The target was a chorismate mutase from Streptomyces, with the sequence: MSVPDKVQGVIDARRDRVDELDARIVELLQLRVKVSEEIQRERMNSGGTRSDLFRESVVLRRYQDAFPEAGTALGTEVLRLCRSKTPHPKLQHIPKDR

The starting design was an 80-residue minibinder: SDIDEAIEQLLDYIEKMGTEDGRKAERIARKIQREYRKGNPSKRKLLRLQRRGERVAKSDGGNEPLKMAFIRLVAMIIFQ

Predicted complex (target, then binder):
């Protein structure tokens, strides 16, 4: 047996906590999408643009400060997710391997 | 598109700078625009252009908005 039963029990318990955290992260992202859609609607109704350079830069900086290596990529994807056009999901864009 | 809008917002900000560093920033922004519009943008070239934009922002008294705008624009293109 490569892993003792007591150690496996601890691993399983920590995996349950990770699963709970992931569920909460997904819920928060869904809420962020909803709030961002409301803001975007108000800005467009008042003649503004769908996105705000200054505001998005502030958000991106927050992710960079929290995650110096991954924050730019993560924050960019969160912001792209939240620039929702319709409730119908679109296909992801071409991978960035070029 | 969102990227076209980001380019216009960056160019508008640069125009309002009114400095010699603004002219350098504009050339860099337009090179990023041309790379994006090629239809097969090079990640390596975009990152080089981003770093040049960051240098101009540092030269302009540590212009944090300009620095972040270049980072944002290049990230939007790379992760589109």
């Amino acid at each position: 047996m490569s892993v003792p039963d007591k150690v496996q029990g601890v691993i399983d318990a920590r995996r349950d906590r990770v699963d709970e955290l992931d569920a909460r992260i997904v819920e928060l992202l869904q809420l962020r999408v909803k709030v961002s859609e409301e803001i975007q609607r108000e800005r467009m109704n008042s003649g503004g643009t769908r996105s705000d350079l200054f505001r998005e830069s502030v958000v991106l900086r927050r992710y960079q400060d929290a995650f110096p290596e991954a924050g730019t990529a993560l924050g960019t994807e969160v912001l792209r997710l939240c620039r929702s056009k319709t409730p119908h999901p679109k296909l992801q864009h071409i991978p960035k391997d070029r | 598109s969102d990227i076209d809008e980001a380019i216009e917002q960056l160019l508008d900000y640069i125009e309002k700078m009114g400095t010699e560093d603004g002219r350098k920033a504009e050339r860099i922004a337009r090179k990023i625009q041309r790379e994006y519009r090629k239809g097969n943008p090079s990640k390596r070239k975009l990152l080089r252009l981003q770093r040049r934009g960051e240098r101009v922002a540092k030269s302009d008294g540590g212009n944090e908005p300009l620095k972040m705008a270049f980072i944002r624009l290049v990230a939007m293109i790379i992760f589109q």

The site was a largely helical surface of the target, where Leu53, Leu60, Ala73 and Thr76 offered packing among the charged Glu56, Arg61 and Arg83. Helix 4 of the binder made most of the initial contacts, and helix 1 reached target Leu53 through Gln9. All structures and outcomes were computed rather than measured, with binding judged by scoring the predicted interfaces. Each trial mutated the best binder so far, called the parent sequence, and was compared with it.

## Trial 1: F79H

F79H left predicted binding about the same, and the parent sequence was kept. Binder Phe79, on helix 4, had rested against target Ala73 and Thr76. The variant could not be placed reliably, so whether the more polar histidine ring did the same job remained unclear.

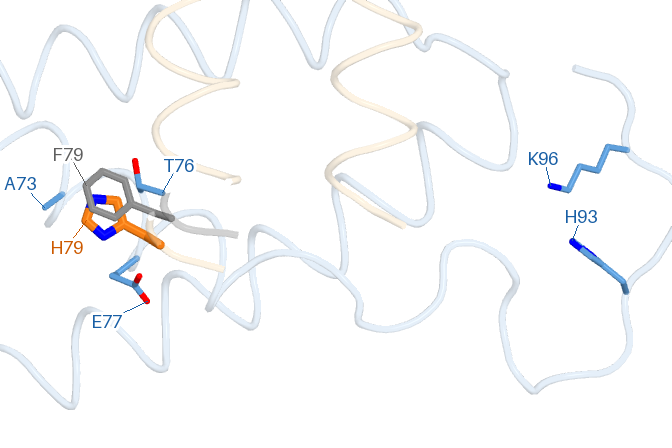
F79H, with the old side chain in gray, the new one in orange, and target residues including Ala73, Thr76 and Glu77 in blue. Only one of the repeated predictions is pictured each time, with dashes for its possible hydrogen bonds; only those that persist from model to model count as bonds in the text.

## Trial 2: M76L

With M76L, the modelled interaction became weaker. Binder Met76, also on helix 4, had only grazed target Thr76 and Arg83. Branched leucine may have fitted less well than flexible methionine, but no dependable pose emerged to show this.

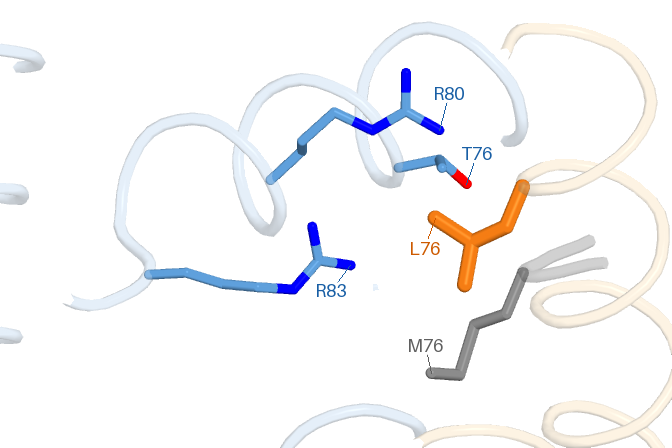
M76L beside target Thr76, Arg80 and Arg83.

## Trial 3: R72L/Q80H

R72L/Q80H was a poorer predicted binder. Binder Arg72 had packed against target Leu53 and formed a salt bridge with Glu56, while the binder's terminal Gln80 brushed target Arg80. Leucine cannot pair with a carboxylate, a plausible cost, although the pose was uncertain and either mutation could have been responsible.

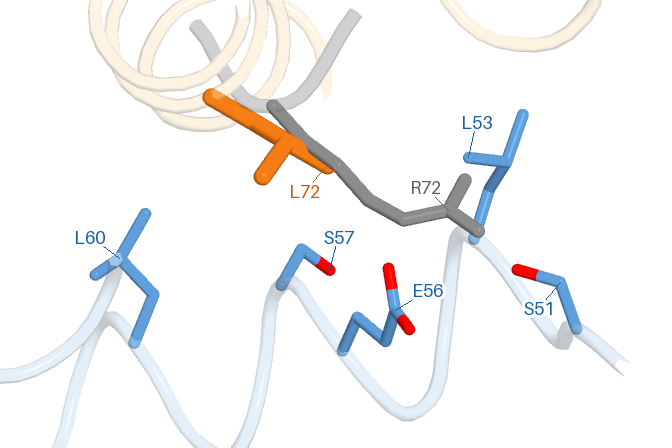
R72L among target Leu53, Glu56, Ser57 and Leu60.

## Trial 4: E5W/Q9F

Predicted binding was weaker after E5W/Q9F. On binder helix 1, Glu5 had lacked a steady partner and Gln9 had leaned on target Leu53. The two aromatic replacements added nonpolar bulk but yielded no trustworthy pose, leaving the cause open.

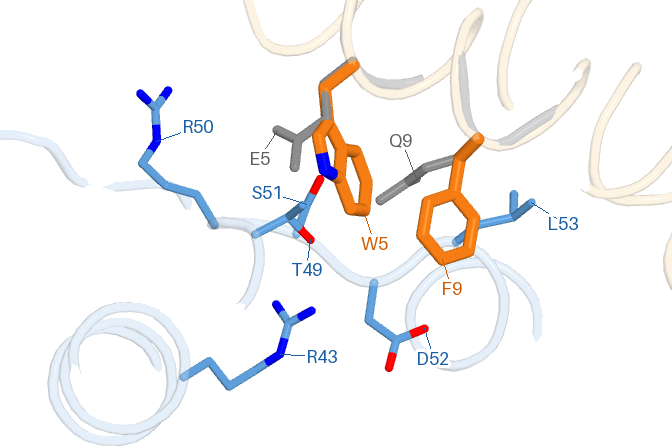
E5W/Q9F overlaid on the parent's pose, near target Thr49, Arg50, Ser51 and Leu53.

## Trial 5: Q80F

Q80F was inferior by the score. Binder Gln80, just beyond helix 4, had made only glancing contact with target Arg80, and the variant's position was unresolved. These contacts did not explain the loss.

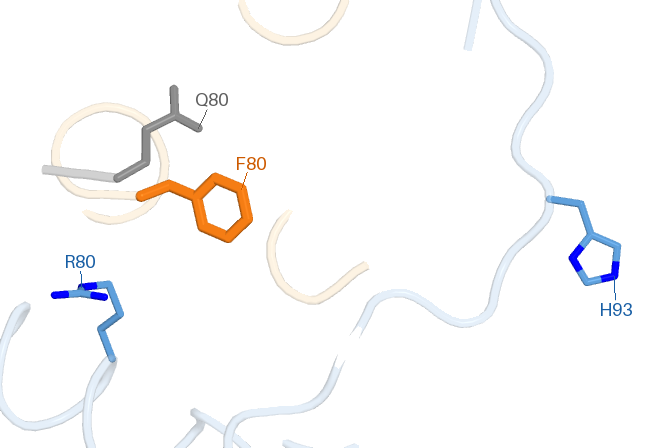
Q80F with target Arg80 and His93.

## Trial 6: M68E

M68E was expected to hurt binding. Binder Met68 had extended from helix 4 onto target Ser57, Leu60 and Arg61. Although glutamate could in principle pair with that arginine, no reliable arrangement was found, suggesting that this patch preferred nonpolar packing to a charge.

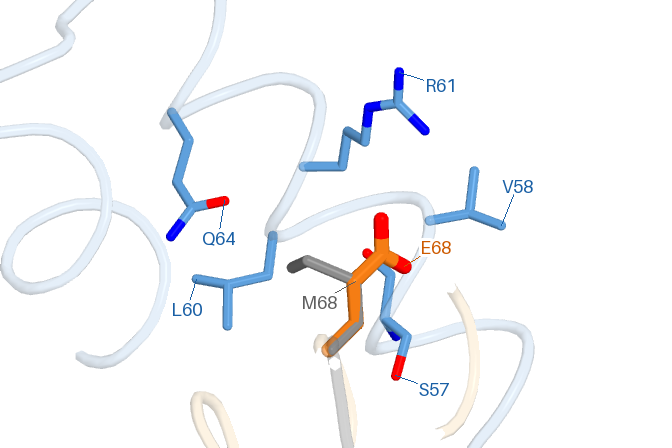
M68E superimposed on the parent's pose, with target Ser57, Leu60, Arg61 and Gln64.

## Trial 7: D2P/Q80N

D2P/Q80N weakened the modelled interaction. Binder Asp2 and Gln80 had lightly touched target Arg83 and Arg80, respectively. Proline removed a negative charge near an arginine and asparagine shortened the terminal side chain, but the placement was doubtful and their effects could not be separated.

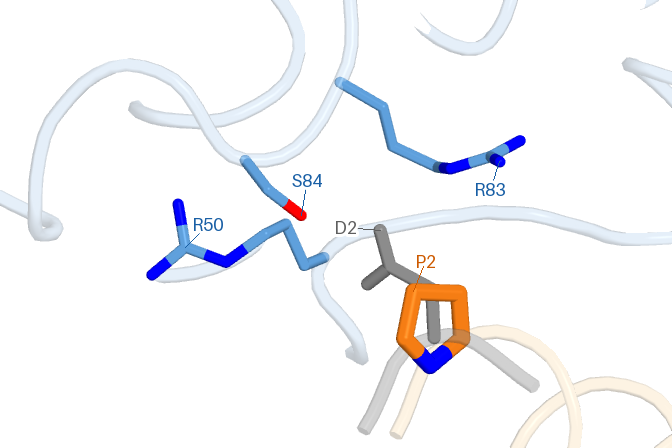
D2P near target Arg50, Arg83 and Ser84.

## Trial 8: E5D/F79H

E5D/F79H strengthened the modelled interaction and became the parent sequence. The pose shifted, and binder Asp5 settled against target Thr49, where the longer glutamate had made no steady contact. Binder His79 kept target Thr76 but not Ala73. Elsewhere, binder Ala6 met target Leu53, binder Glu64 added packing against target Arg61, and binder Met68 gained a backbone hydrogen bond with target Ser57.

Because F79H alone had been neutral, the gain probably depended on E5D, either by itself or together with the histidine.

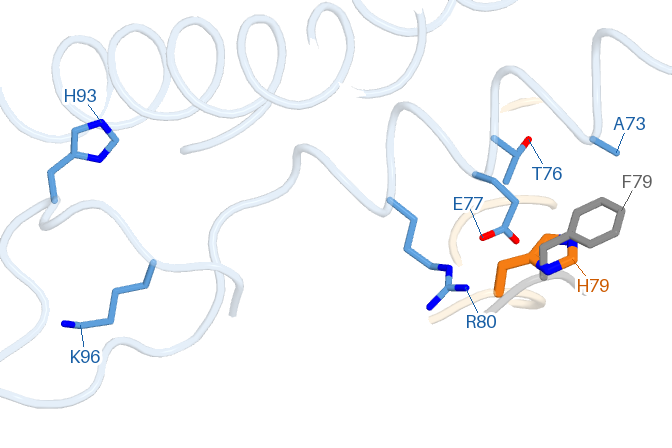
F79H with target Ala73, Thr76, Glu77 and Arg80.

## Trial 9: E64Y

E64Y gave a poorer predicted binder. Binder Glu64, on helix 4, had both packed against target Arg61 and formed a salt bridge with it. Tyrosine preserved only the packing, which implied that the charge pair was the valuable part of this contact.

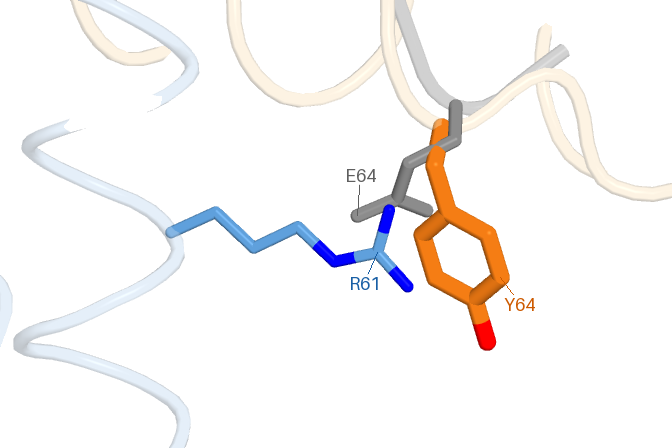
E64Y next to target Arg61.

## Trial 10: D2S/M76A

Predicted binding was far weaker with D2S/M76A. In the parent's shifted pose, binder Asp2 formed a salt bridge with target Arg50, and binder Met76 skimmed target Glu56 and Arg83. The variant had no well-defined binding mode; the missing charge, the truncated methionine or both may have been the cause.

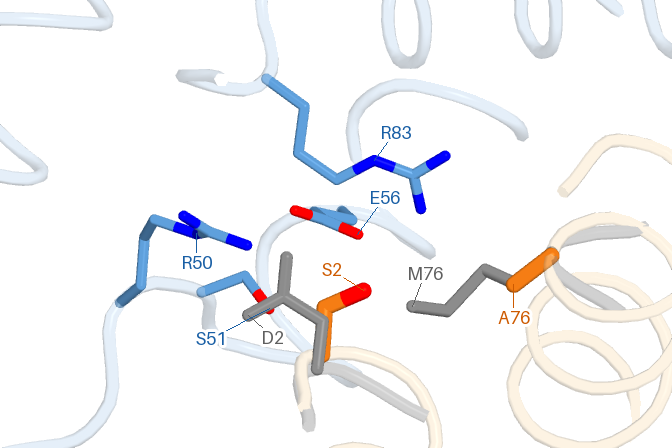
D2S/M76A laid over the parent's pose, with target Arg50, Ser51, Glu56 and Arg83.

## Trial 11: Q80M

Q80M was markedly inferior by the score. Binder Gln80 had scarcely reached target Arg83, and the variant could not be positioned with confidence. So marginal a contact did not account for so large a loss.

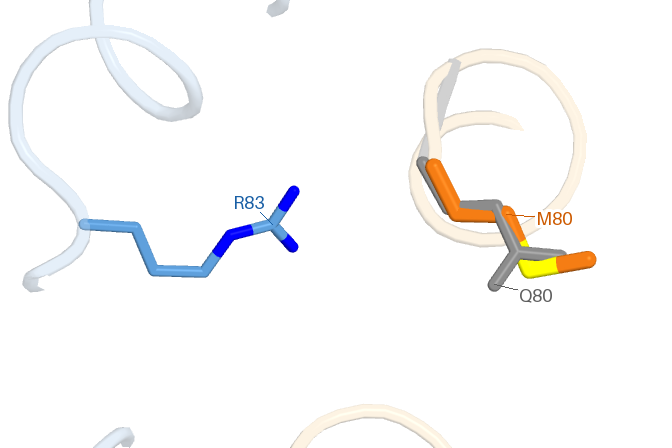
Q80M overlaid on the parent's pose beside target Arg83.

## Trial 12: L10N/R72N

The modelled interaction became much weaker with L10N/R72N. Binder Arg72 had spanned target Leu53, Glu56, Leu60 and Leu79, pairing with the glutamate, whereas binder Leu10 only grazed target Leu53 and Phe54. Asparagine was probably too short to replace the arginine, and at position 10 it may have disturbed the binder's own packing. The pose was too uncertain to support either explanation.

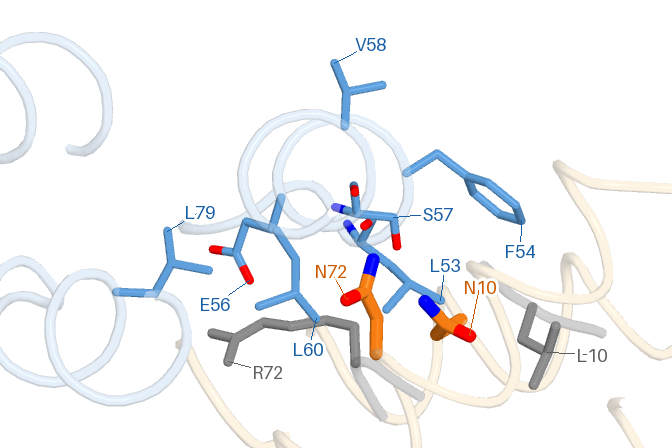
L10N/R72N superimposed on the parent's pose, among target Leu53, Phe54, Glu56, Leu60 and Leu79.

## Trial 13: P65L/R72Y

P65L/R72Y was a better predicted binder, and both mutations were carried forward. Binder Leu65 lay against target Phe54, as proline had. Binder Tyr72 retained the packing with target Leu53, Glu56, Leu60 and Leu79, but exchanged the salt bridge for hydrogen bonds to Glu56 and Arg83. The backbone hydrogen bond between binder Met68 and target Ser57 was lost.

Arginine had held a positive charge close to target Arg83, so a neutral ring with a hydroxyl plausibly suited this mixed surface better. Leucine may also have covered Phe54 more fully, and neither mutation was tested alone.

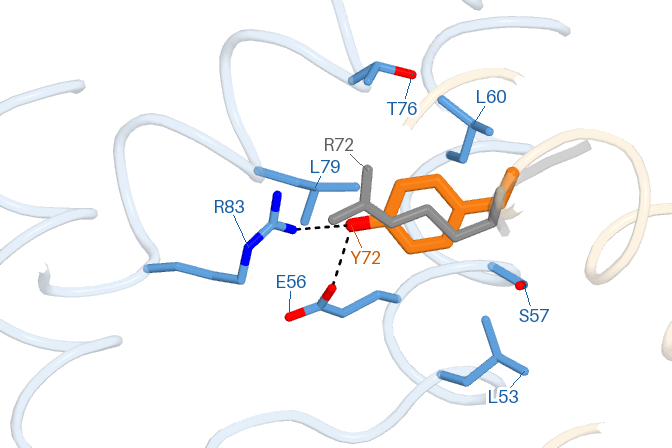
R72Y among target Leu53, Glu56, Leu60, Leu79 and Arg83.

## Trial 14: Y13Q/E64I

Y13Q/E64I was expected to hurt binding. Binder Gln13 still met target Phe54, though without an aromatic ring, and binder Ile64 lay against target Arg61 without a salt bridge. The result echoed E64Y, but the loss of the ring on helix 1 could also have contributed.

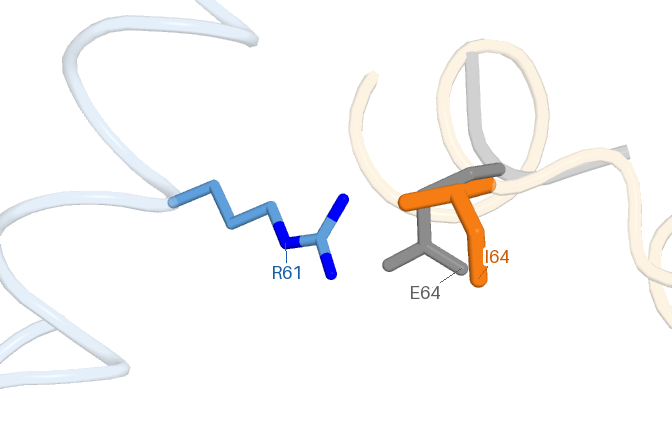
E64I beside target Arg61.

## Trial 15: H79M

With H79M, predicted binding was stronger, and the variant became the parent sequence. Binder His79 had reached only target Thr76, whereas methionine covered Ala73 as well, and binder Tyr72 gained packing against that threonine. The original phenylalanine had also reached both residues yet ranked about level with histidine, so methionine's advantage may have come from its slender, adaptable shape.

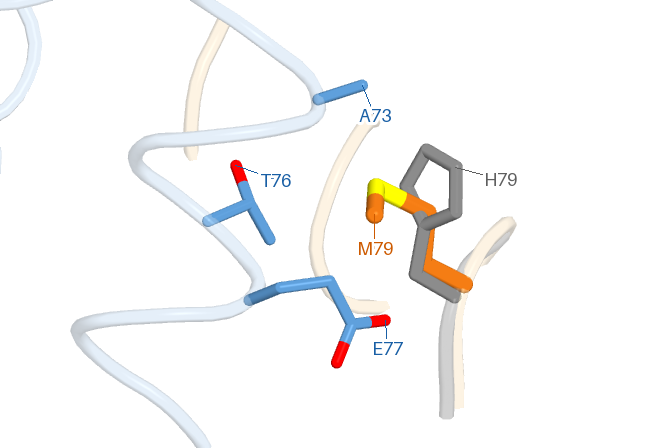
H79M facing target Ala73, Thr76 and Glu77.

## Trial 16: Q9Y/I71T

Q9Y/I71T made a much poorer predicted binder. Binder Gln9 had hydrogen-bonded to target Thr49 and to the backbone of Ser51 and Leu53. Tyrosine replaced these bonds with packing along target Ser51 to Phe54. On helix 4, binder Thr71 kept isoleucine's faint contacts with target Gln64 and Thr72 but not Leu60.

Binder Ala69 gained contact with target Leu53, but binder Asp2 lost its salt bridge to target Arg50 and binder Met68 left target Ser57. The added packing apparently could not repay the lost polar contacts, although I71T may have shared the responsibility.

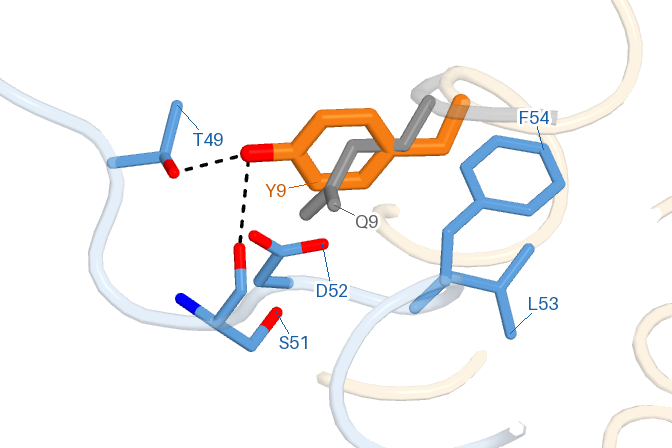
Q9Y alongside target Thr49, Ser51, Asp52, Leu53 and Phe54.

## Trial 17: L10K/M76Q

L10K/M76Q greatly weakened the modelled interaction. Binder Leu10 had been at the fringe of target Leu53 and Phe54, and binder Met76 at that of target Leu53, Thr76 and Arg83. No credible pose was obtained, and these light contacts explained little. The two hydrophobic residues may instead have supported the binder's fold.

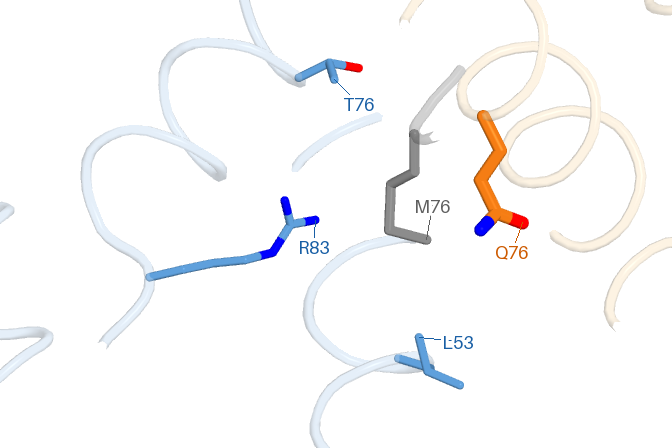
M76Q near target Leu53, Thr76 and Arg83.

## Trial 18: M79Y

M79Y was inferior by the score. Binder Tyr79 still covered target Ala73 and Thr76, but binder Tyr72 lost its contact with that threonine. This was consistent with a rigid ring at position 79 seating helix 4 less well than methionine did.

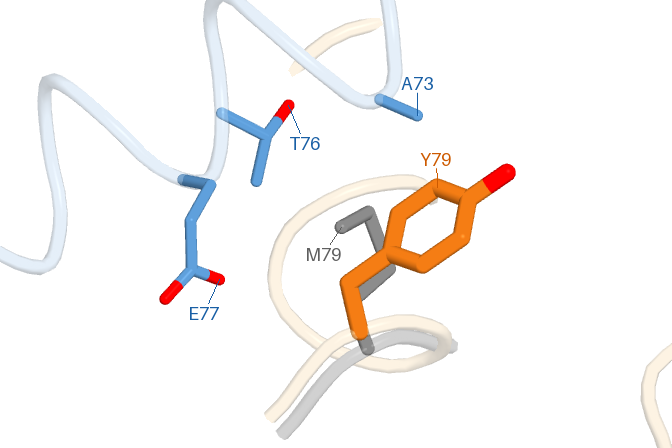
M79Y facing target Ala73, Thr76 and Glu77.

## The final design and the target's preferences

The best design came from trial 15. It differed from the start by E5D/P65L/R72Y/F79M, was a far better predicted binder, and had a confidently modelled interface.

Its sequence was: SDIDDAIEQLLDYIEKMGTEDGRKAERIARKIQREYRKGNPSKRKLLRLQRRGERVAKSDGGNELLKMAFIYLVAMIIMQ

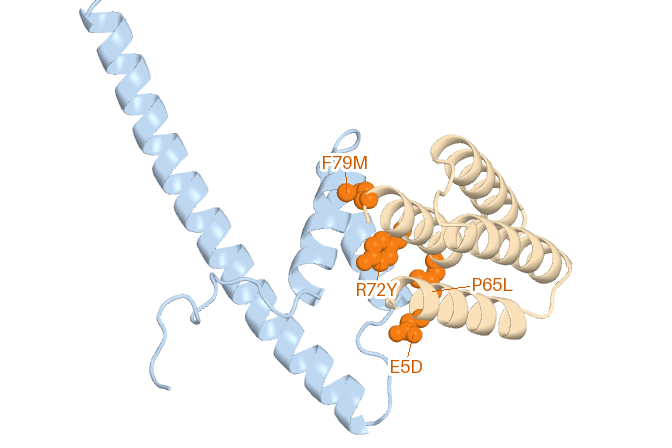
The final complex, with the target in pale blue, the binder in pale orange and the side chains that differ from the start as orange spheres.

The predictions favored an interface carried by binder helix 4. At its centre, Tyr72 combined packing against the target's leucines with hydrogen bonds to target Glu56 and Arg83. Flexible, nonpolar methionine suited position 68, over target Ser57, Leu60 and Arg61, and position 79, over target Ala73 and Thr76. Position 64 was best served by an acid paired with target Arg61. Binder Leu65 and Ala69 covered target Phe54, and binder Ala75 sat against target Thr76.

On helix 1, the favored design kept Asp2 for salt bridges with target Arg50 and Arg83, Gln9 for hydrogen bonds along the target from Thr49 to Leu53, and Tyr13 against target Phe54. Binder Asp5 arrived with a gain but was not among the final contacts.

The predictions disfavored a negative charge at binder position 68, loss of the acid at 64 and a ring in place of methionine at 79. Aromatic residues at 9, polar residues at 10, removal of the acid at 2, and leucine or asparagine at 72 also fared poorly, though all were tested only in double mutants. Binder Met76 and Gln80 were best left alone: despite their slight contact with the target, every variant that altered either had weaker predicted binding.